Designing a minibinder for a Rhizobiaceae copper(I)-binding protein

Target sequence: MHRLFAIFLLLLPLPALAHDFKAGDLVIDHPKIVETPPGAKVAAGYLTVVNSGSVDDRLVAIESTAVPRVEMHASKIVDGVASMKQMTDGFAVPAGKTVGLGEDGTHAMFMDLDRQLKAGEKIDAVLVFEKAGRVNVVFNVEKRSAKKNESHEQH

Starting binder sequence: MKDEKEFIKVLEEALNYVDKGEFEKLRKFIKEVFKKKPNLSKFFKEYMEELIQILFFQDLYTKKELKKLLSYLYEEVKEAFEEEKKRKNQ

Backbone model:
């Protein structure tokens, strides 16, 4: 019983693929949080979901023990006015589609931070899907894209 | 790099409004900036999104905290611009 439980746990999380997570026909790709300045009380997070299945799904919540409150938001700029609304109906993941939190002004908002989030940190979280259920993921805290290229480590 | 230099100027002006406590003028200024829709490279889009988030959630911060956040963003953008300039010269 304990051996099967341990084997089952190791196979499910697949820690060698920490930036790529699976739940049935869903693949969650590259969950990331952008590093924050000192004193920031919110951080933006991003991810992509590939739904290779035939059933529409919906990301209805993101939960973390490391961050008190996580919400999904959509921002828009209309006639120079920025607005931001919480996505209380969740984030749709249609069958056969690839969608991203980070497209069209959408993002995860990690709120009520009590400390700076620094590049290299890992934040454990649970994605709650309406159909696929609960999926354990890890958000990697990363430098902003402009800073990633400063070292010329990639050709 | 014209649009990146304009973004740096936007941050300088935003800092000036926050330092003076002129938040109504800040909103009007940002509204005009967003109406023009700066043509930023993909390297700078994340900094623009961060500016939007700081300003939208500005009520979470004291004036002093807001100045620190915007100053940090300003310095990060200046560093990113200088590093991008070096890459293009290579």
């Amino acid at each position: 019983m304990h051996r099967l439980f341990a084997i089952f746990l190791l196979l499910l999380p697949l820690p060698a693929l920490a930036h790529d997570f699976k739940a049935g026909d869903l693949v969650i790709d590259h969950p990331k949080i952008v590093e924050t300045p000192p004193g920031a009380k919110v951080a933006a997070g991003y991810l992509t979901v590939v739904n290779s299945g035939s059933v529409d799904d919906r990301l209805v919540a993101i939960e973390s023990t490391a961050v008190p409150r996580v919400e999904m938001h959509a921002s828009k700029i209309v006639d120079g006015v920025a607005s931001m609304k919480q996505m209380t109906d969740g984030f749709a993941v249609p069958a056969g589609k690839t969608v991203g939190l980070g497209e069209d002004g959408t993002h995860a908002m990690f709120m009520d931070l009590d400390r700076q989030l620094k590049a290299g940190e890992k934040i454990d979280a649970v994605l709650v899907f309406e159909k696929a259920g609960r999926v354990n993921v890890v958000f990697n805290v990363e430098k902003r894209s402009a800073k990633k290229n400063e070292s010329h480590e990639q050709h | 790099m014209k649009d990146e230099k304009e973004f740096i100027k936007v941050l300088e002006e935003a800092l000036n409004y926050v330092d003076k406590g002129e938040f109504e003028k800040l909103r009007k200024f940002i509204k005009e900036v967003f109406k023009k829709k700066p043509n930023l490279s993909k390297f700078f889009k994340e900094y623009m999104e961060e500016l939007i988030q700081i300003l939208f959630f500005q009520d979470l911060y004291t004036k002093k905290e807001l100045k620190k956040l915007l100053s940090y963003l300003y310095e990060e953008v200046k560093e990113a611009f200088e590093e991008e300039k070096k890459r293009k010269n290579q």

All structures and effects on binding described here are computed predictions, and none has been measured.

Mutant 1. The F34Y, K35R, E83I form of the binder is predicted to grip the target about as tightly as the starting design, which remains the reference (the best design so far). In binder helix 2, Phe34 lies against target Ile77, Gly80 and Ala82, whereas Tyr34 meets Ser75 and Ala82. Arg35 only grazes target Gly80. In helix 4, Ile83 removes a likely repulsion from target Glu150 but makes no lasting contact. Small gains and losses may cancel.

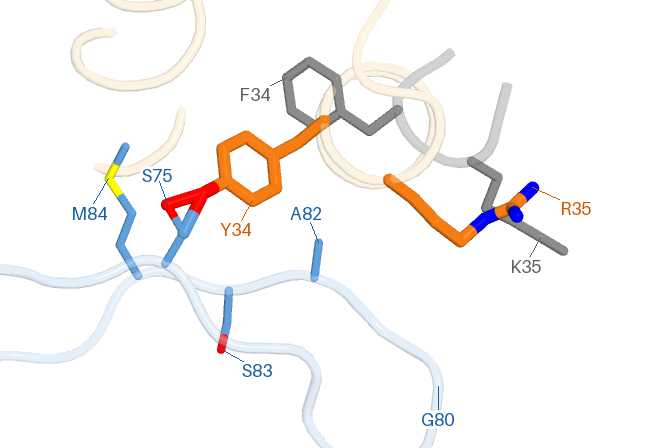
F34Y and K35R near target Ser75, Gly80 and Ala82, with the old binder laid onto the new pose, old side chains gray, new ones orange and target residues blue. In every panel, a dashed line is a polar contact in that particular model; the description keeps to bonds found in a majority of the models.

Mutant 2. Y61F, Y72H and E79D likely make the binder much looser than the reference. The loop residue Tyr61 normally rests on target Ala40 and Lys41 and hydrogen-bonds to the Lys41 backbone. In helix 4, Tyr72 covers target Pro37 and Pro38, and Glu79 pairs with target Lys147. The mutant has no reliable modelled placement, so its contacts are unknown and no single replacement can be blamed.

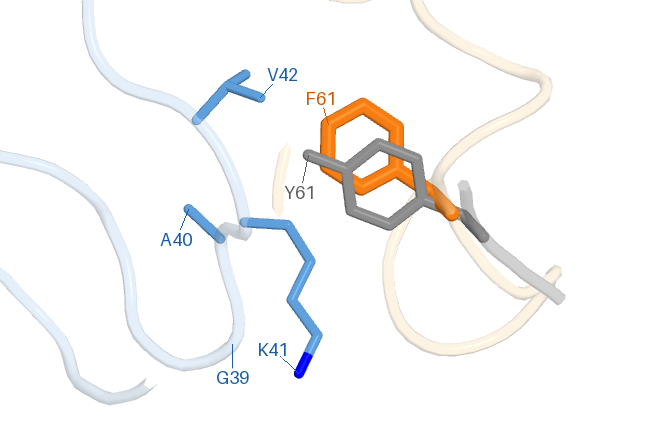
Y61F beside target Gly39, Ala40, Lys41 and Val42.

Mutant 3. Should the binder carry Q53F, F57V and Y61A, its predicted affinity falls steeply. In the reference, helix 3 sets Gln53 against target Met109, and Phe57 against Val42, Met84, Met109 and Met111. Again the binder cannot be placed with confidence. Shrinking the aromatic residues at 57 and 61 plausibly removes much buried surface, though the replacements cannot be judged separately.

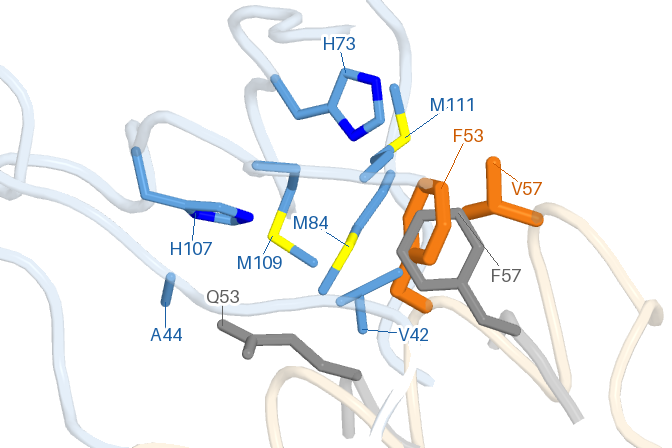
Q53F and F57V with target Val42, Met84, Met109 and Met111.

Mutant 4. Relative to the reference, Q53Y, K68L and E83L make a better predicted binder. Where Gln53 reaches only target Met109, Tyr53 spreads over Val42, Ala44, Met84 and Met109, a nonpolar strand surface well suited to a ring. Leu83 trades the like-charge approach to target Glu150 for packing on Lys147. Position 68, in helix 4, has no stable contact before or after. Tyr53 is an attractive explanation, but it is not tested alone. This mutant becomes the reference.

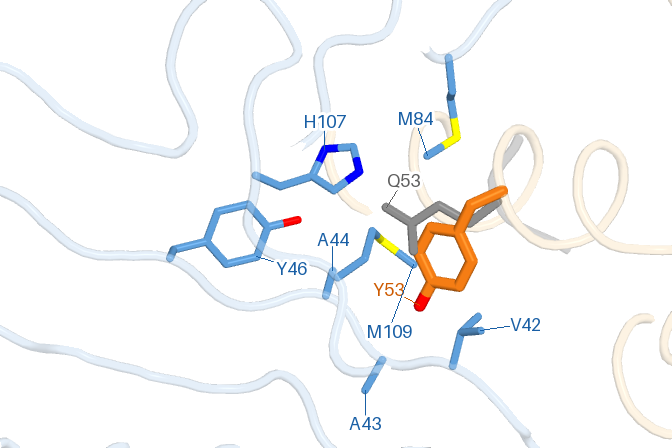
Q53Y with target Val42, Ala44, Met84 and Met109.

Mutant 5. With S41V, the binder is predicted to bind far less tightly. Neither serine nor valine at this binder loop position holds a contact with the target. Nearby, however, binder Phe43 leaves target Ser145 and Ala146, and binder Glu49 loses its hydrogen bond to target Ser75. The effect seems indirect: a branched, nonpolar side chain may disturb the loop that positions these residues.

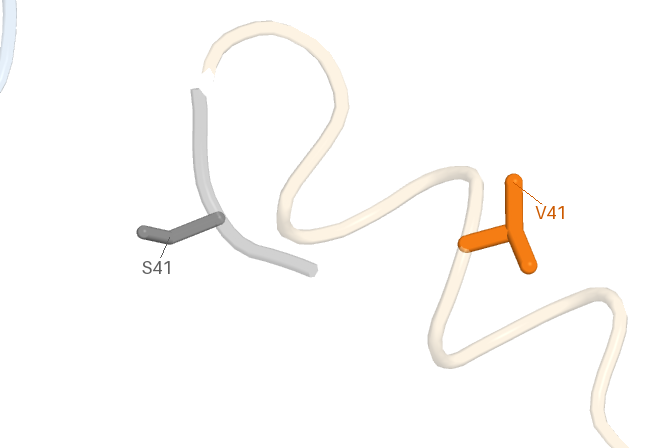
S41V, with the old binder laid onto the new pose and no target residue near enough to be drawn.

Mutant 6. Once E49D, E50I and A80S are introduced, the modelled interaction weakens sharply. In helix 3, Glu50 forms a salt bridge with target Arg144, which Ile50 merely brushes. Asp49 hydrogen-bonds to target Tyr46 in place of Ser75, and position 80 in helix 4 stays at the fringe of target Ala146. The whole binder also shifts. The lost charge pair is a likely contributor, since isoleucine cannot compensate arginine's charge.

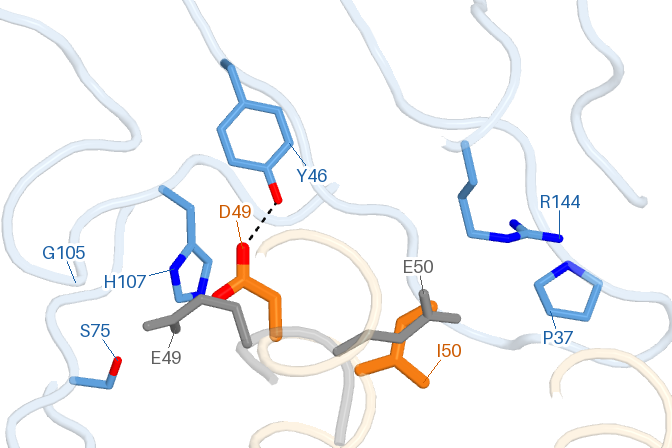
E49D and E50I with target Tyr46, Ser75 and Arg144.

Mutant 7. The K31L, L60K, R87K form is expected to grip the target much less tightly. Leu60, in helix 3, lies against target Lys41. Lys60 keeps the backbone hydrogen bond to that residue but loses the packing and brings a positive charge near target Arg69, which may be costly. In helix 2, Leu31 touches target Ala82 instead of Gly80 and Val81. In helix 4, Lys87 gives up a marginal contact with target Ala146.

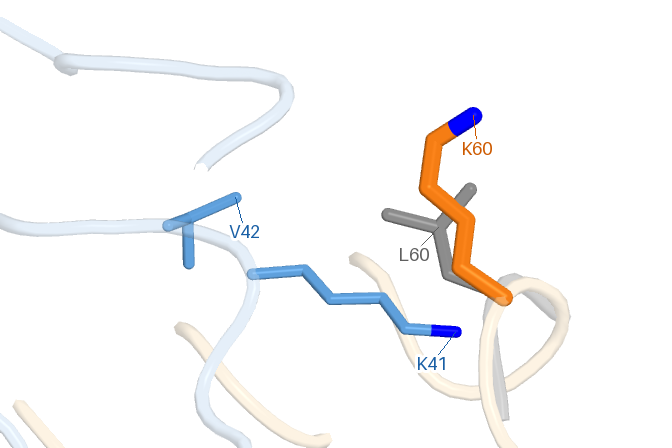
L60K beside target Lys41 and Val42.

Mutant 8. F34M, Y53N and L60K likely make the binder looser than the reference. Met34 keeps none of the phenylalanine's contacts, and the small, polar Asn53 touches only target Met109, uncovering the rest of the nonpolar patch. Lys60 again approaches target Arg69, but here it also pairs with target Asp112. That salt bridge evidently does not make up for the combined changes.

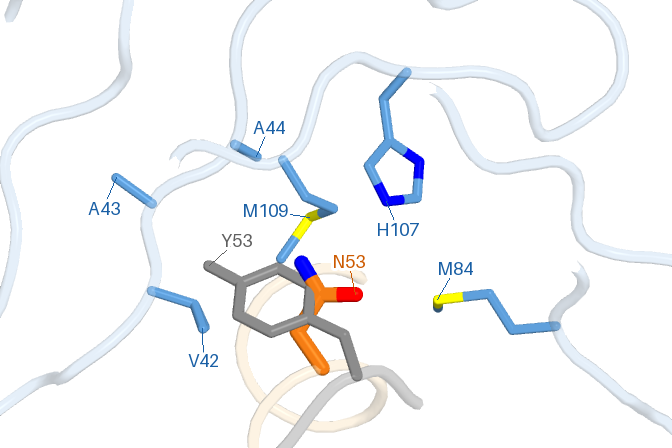
Y53N with target Val42, Ala44, Met84 and Met109.

Mutant 9. Should the binder carry F43I, E46W and L60Q, its computed affinity drops a long way. Glu46, in helix 3, hydrogen-bonds to the backbone of target Ser145, whereas Trp46 finds no stable partner. In the preceding loop, Ile43 retains target Ala146 but not Ser145. Gln60 keeps the backbone bond to target Lys41 without the leucine's packing. Any of these losses could matter.

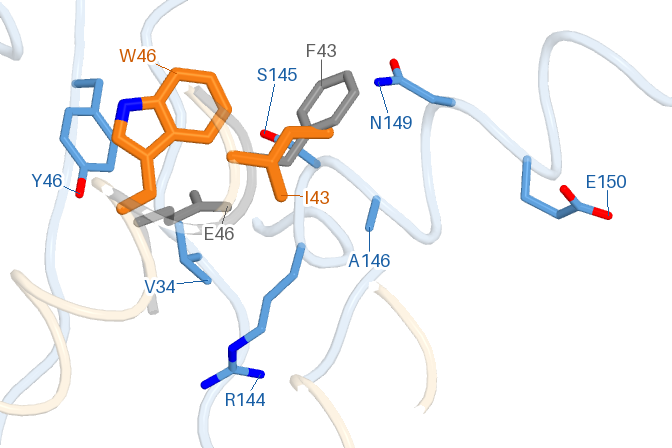
F43I and E46W with target Arg144, Ser145 and Ala146.

Mutant 10. Relative to the reference, K31L, E49D and E50D yield a better binder in the predictions. Asp50 is shorter than glutamate but preserves the salt bridge to target Arg144. Asp49 switches from target Ser75 to Tyr46, and Leu31 moves onto target Ala82 as binder Phe34 loses its packing there. Binder Phe44 and Glu46 gain contacts with target Ala146 and Val34, respectively. K31L and E49D also occur in mutants 7 and 6, so a poor combination need not condemn each member. All three replacements enter the reference.

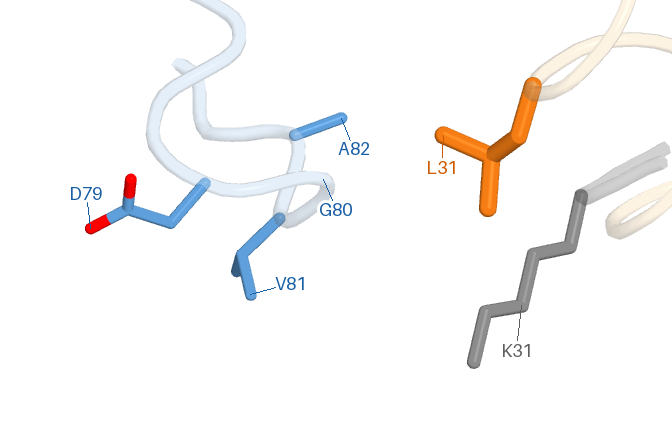
K31L near target Gly80, Val81 and Ala82.

Mutant 11. With Y61L, the modelled binder holds the target far less tightly. Leucine keeps neither the tyrosine's packing on target Ala40 and Lys41 nor its hydrogen bond to the Lys41 backbone. This single replacement shows that position 61 matters, in keeping with mutants 2 and 3. Both the ring and its hydroxyl may be needed to hold this target loop.

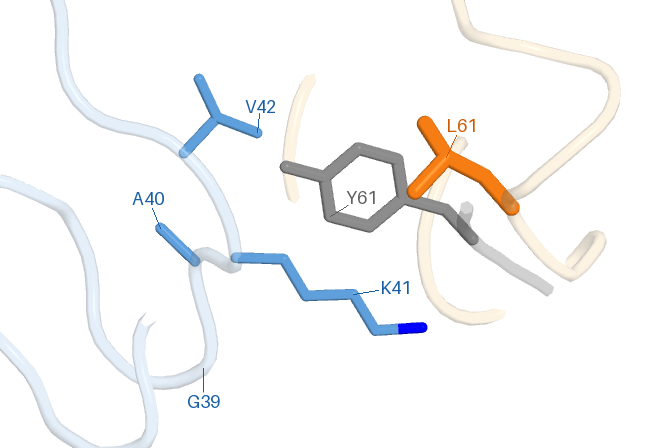
Y61L beside target Gly39, Ala40, Lys41 and Val42.

Mutant 12. Once L31Q is introduced, the predicted interaction strengthens. Leu31 simply rests on target Ala82, whereas Gln31 hydrogen-bonds to its backbone. An amide side chain suits a strand with an available backbone group, and this bond probably underlies the gain. Elsewhere, binder Glu76 no longer lies near the like-charged target Glu35, though binder Glu79 loses its salt bridge to target Lys147. The mutant becomes the reference.

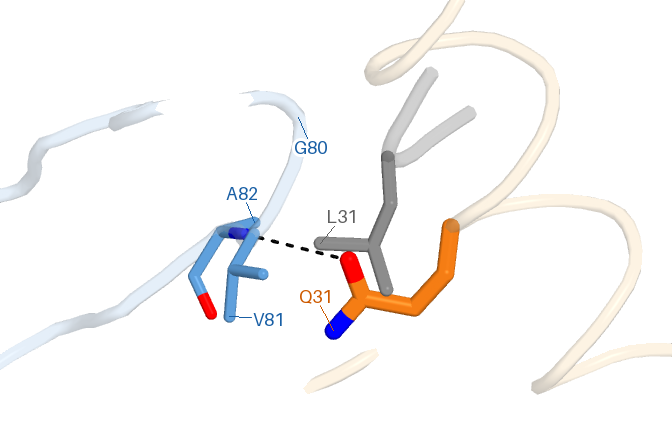
L31Q with target Gly80, Val81 and Ala82.

Mutant 13. The Y47W form is predicted to grip the target far less tightly. Tyr47, in helix 3, lies against target Arg144, and Trp47 extends to Ala146 and Lys147 as well. However, binder Gln31 loses its bond to target Ala82, and binder Phe44 leaves target Ala146. The larger ring may push the partners out of register, so extra local contact is no guarantee of improvement.

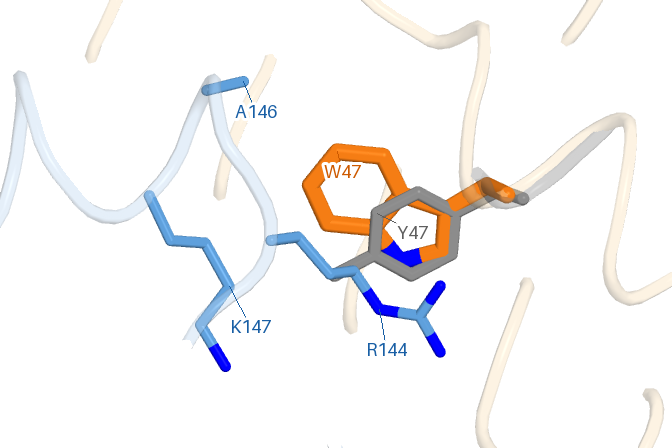
Y47W with target Arg144, Ala146 and Lys147.

Mutant 14. D50E, Y53N and L68I likely make the binder much looser than the reference. Glu50 maintains the salt bridge to target Arg144, and Ile68, like leucine, has no lasting contact. Asn53 again touches only target Met109, and binder Glu65 loses its pairing with target Lys41. As in mutant 8, removing the ring at 53 is a leading suspect, although the change is not isolated.

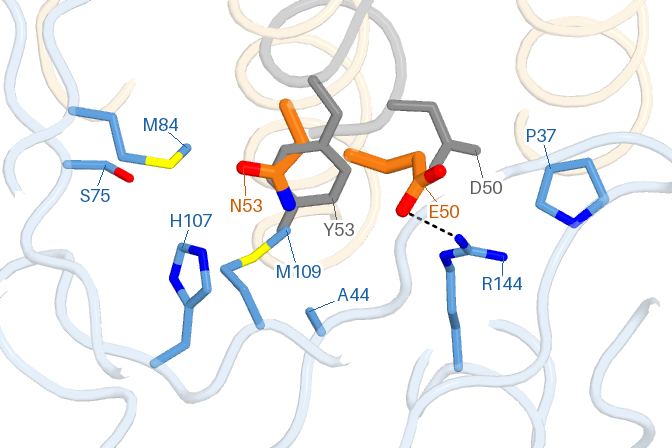
Y53N and D50E with target Ala44, Met84, Met109 and Arg144.

Mutant 15. Should the binder carry F43W, F56L and E76L, its expected affinity falls greatly. Trp43 loses the contact with target Ala146. In helix 4, Leu76 cannot form the glutamate's salt bridge to target Lys147 and only skims Arg144. In helix 3, Leu56 meets the same target residues as phenylalanine: Ala82, Ser83 and Met84. The binder shifts and its Gln31 hydrogen bond disappears, so the cost may be spread over several sites.

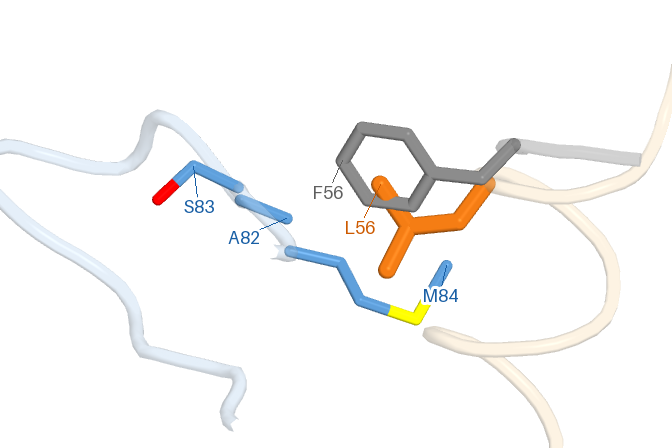
F56L against target Ala82, Ser83 and Met84.

Mutant 16. Relative to the reference, K35Q gives a roughly equivalent predicted binder. Lysine and glutamine both lie against target Gly80, suggesting that this helix 2 position needs no positive charge. The reference keeps Lys35.

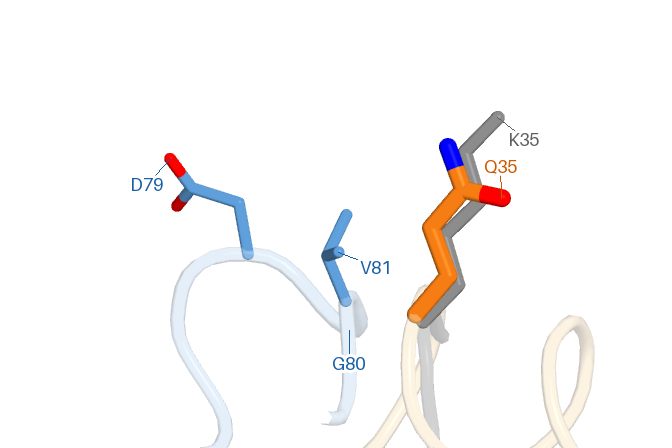
K35Q near target Asp79, Gly80 and Val81.

Mutant 17. With D50Q, the binder is predicted to bind much less tightly. The neutral Gln50 touches target Pro37 and no longer pairs with Arg144, while binder Phe56 loses target Ala82 and Ser83. Together with mutant 6, this single replacement suggests that position 50 needs a negative charge, and that polarity alone is insufficient.

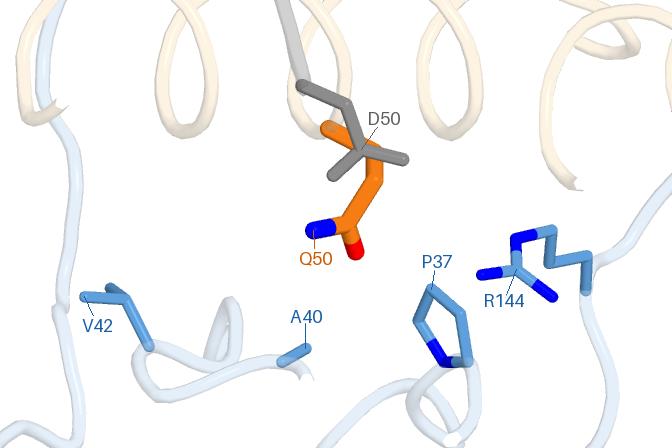
D50Q with target Pro37, Ala40, Val42 and Arg144.

The best design overall is mutant 12. It differs from the start by K31Q, E49D, E50D, Q53Y, K68L and E83L, and it is predicted to bind far better, with a confidently modelled interface.

Final binder sequence: MKDEKEFIKVLEEALNYVDKGEFEKLRKFIQEVFKKKPNLSKFFKEYMDDLIYILFFQDLYTKKELKLLLSYLYEEVKEAFELEKKRKNQ

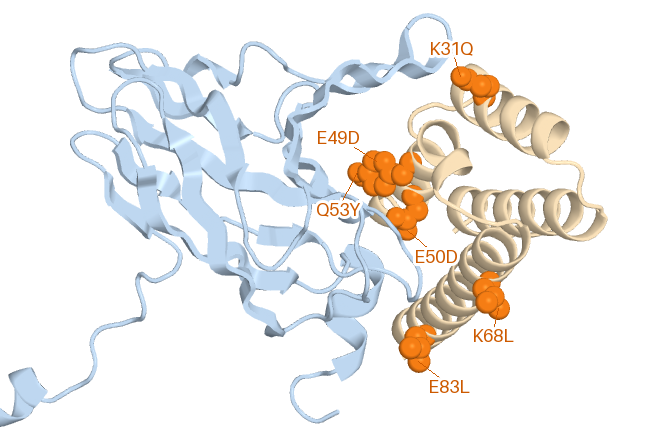
The final complex, with the target pale blue, the binder pale orange and side chains that differ from the start shown as orange spheres.

For this target, the predictions favor an aromatic center bordered by specific polar contacts. Binder Tyr53, Phe56 and Phe57 cover the strand surface around target Val42, Met84, Met109 and Met111, although none is tested alone. Single replacements give firmer support for an acid at binder position 50 facing target Arg144, tyrosine at 61 against the target Lys41 loop, and glutamine at 31 for the target Ala82 backbone. They also favor keeping binder Tyr47 and Ser41. With less direct evidence, the models favor binder Glu46 at target Ser145, Glu65 and Leu60 at target Lys41, Glu76 at target Lys147, and Tyr72 over target Pro37 and Pro38. Binder position 35 appears tolerant.

The predictions argue against a neutral residue at binder position 50, leucine at 61, tryptophan at 47 and valine at 41. From combined replacements only, they also disfavor a small polar residue at 53, lysine at 60 and tryptophan at 43 or 46.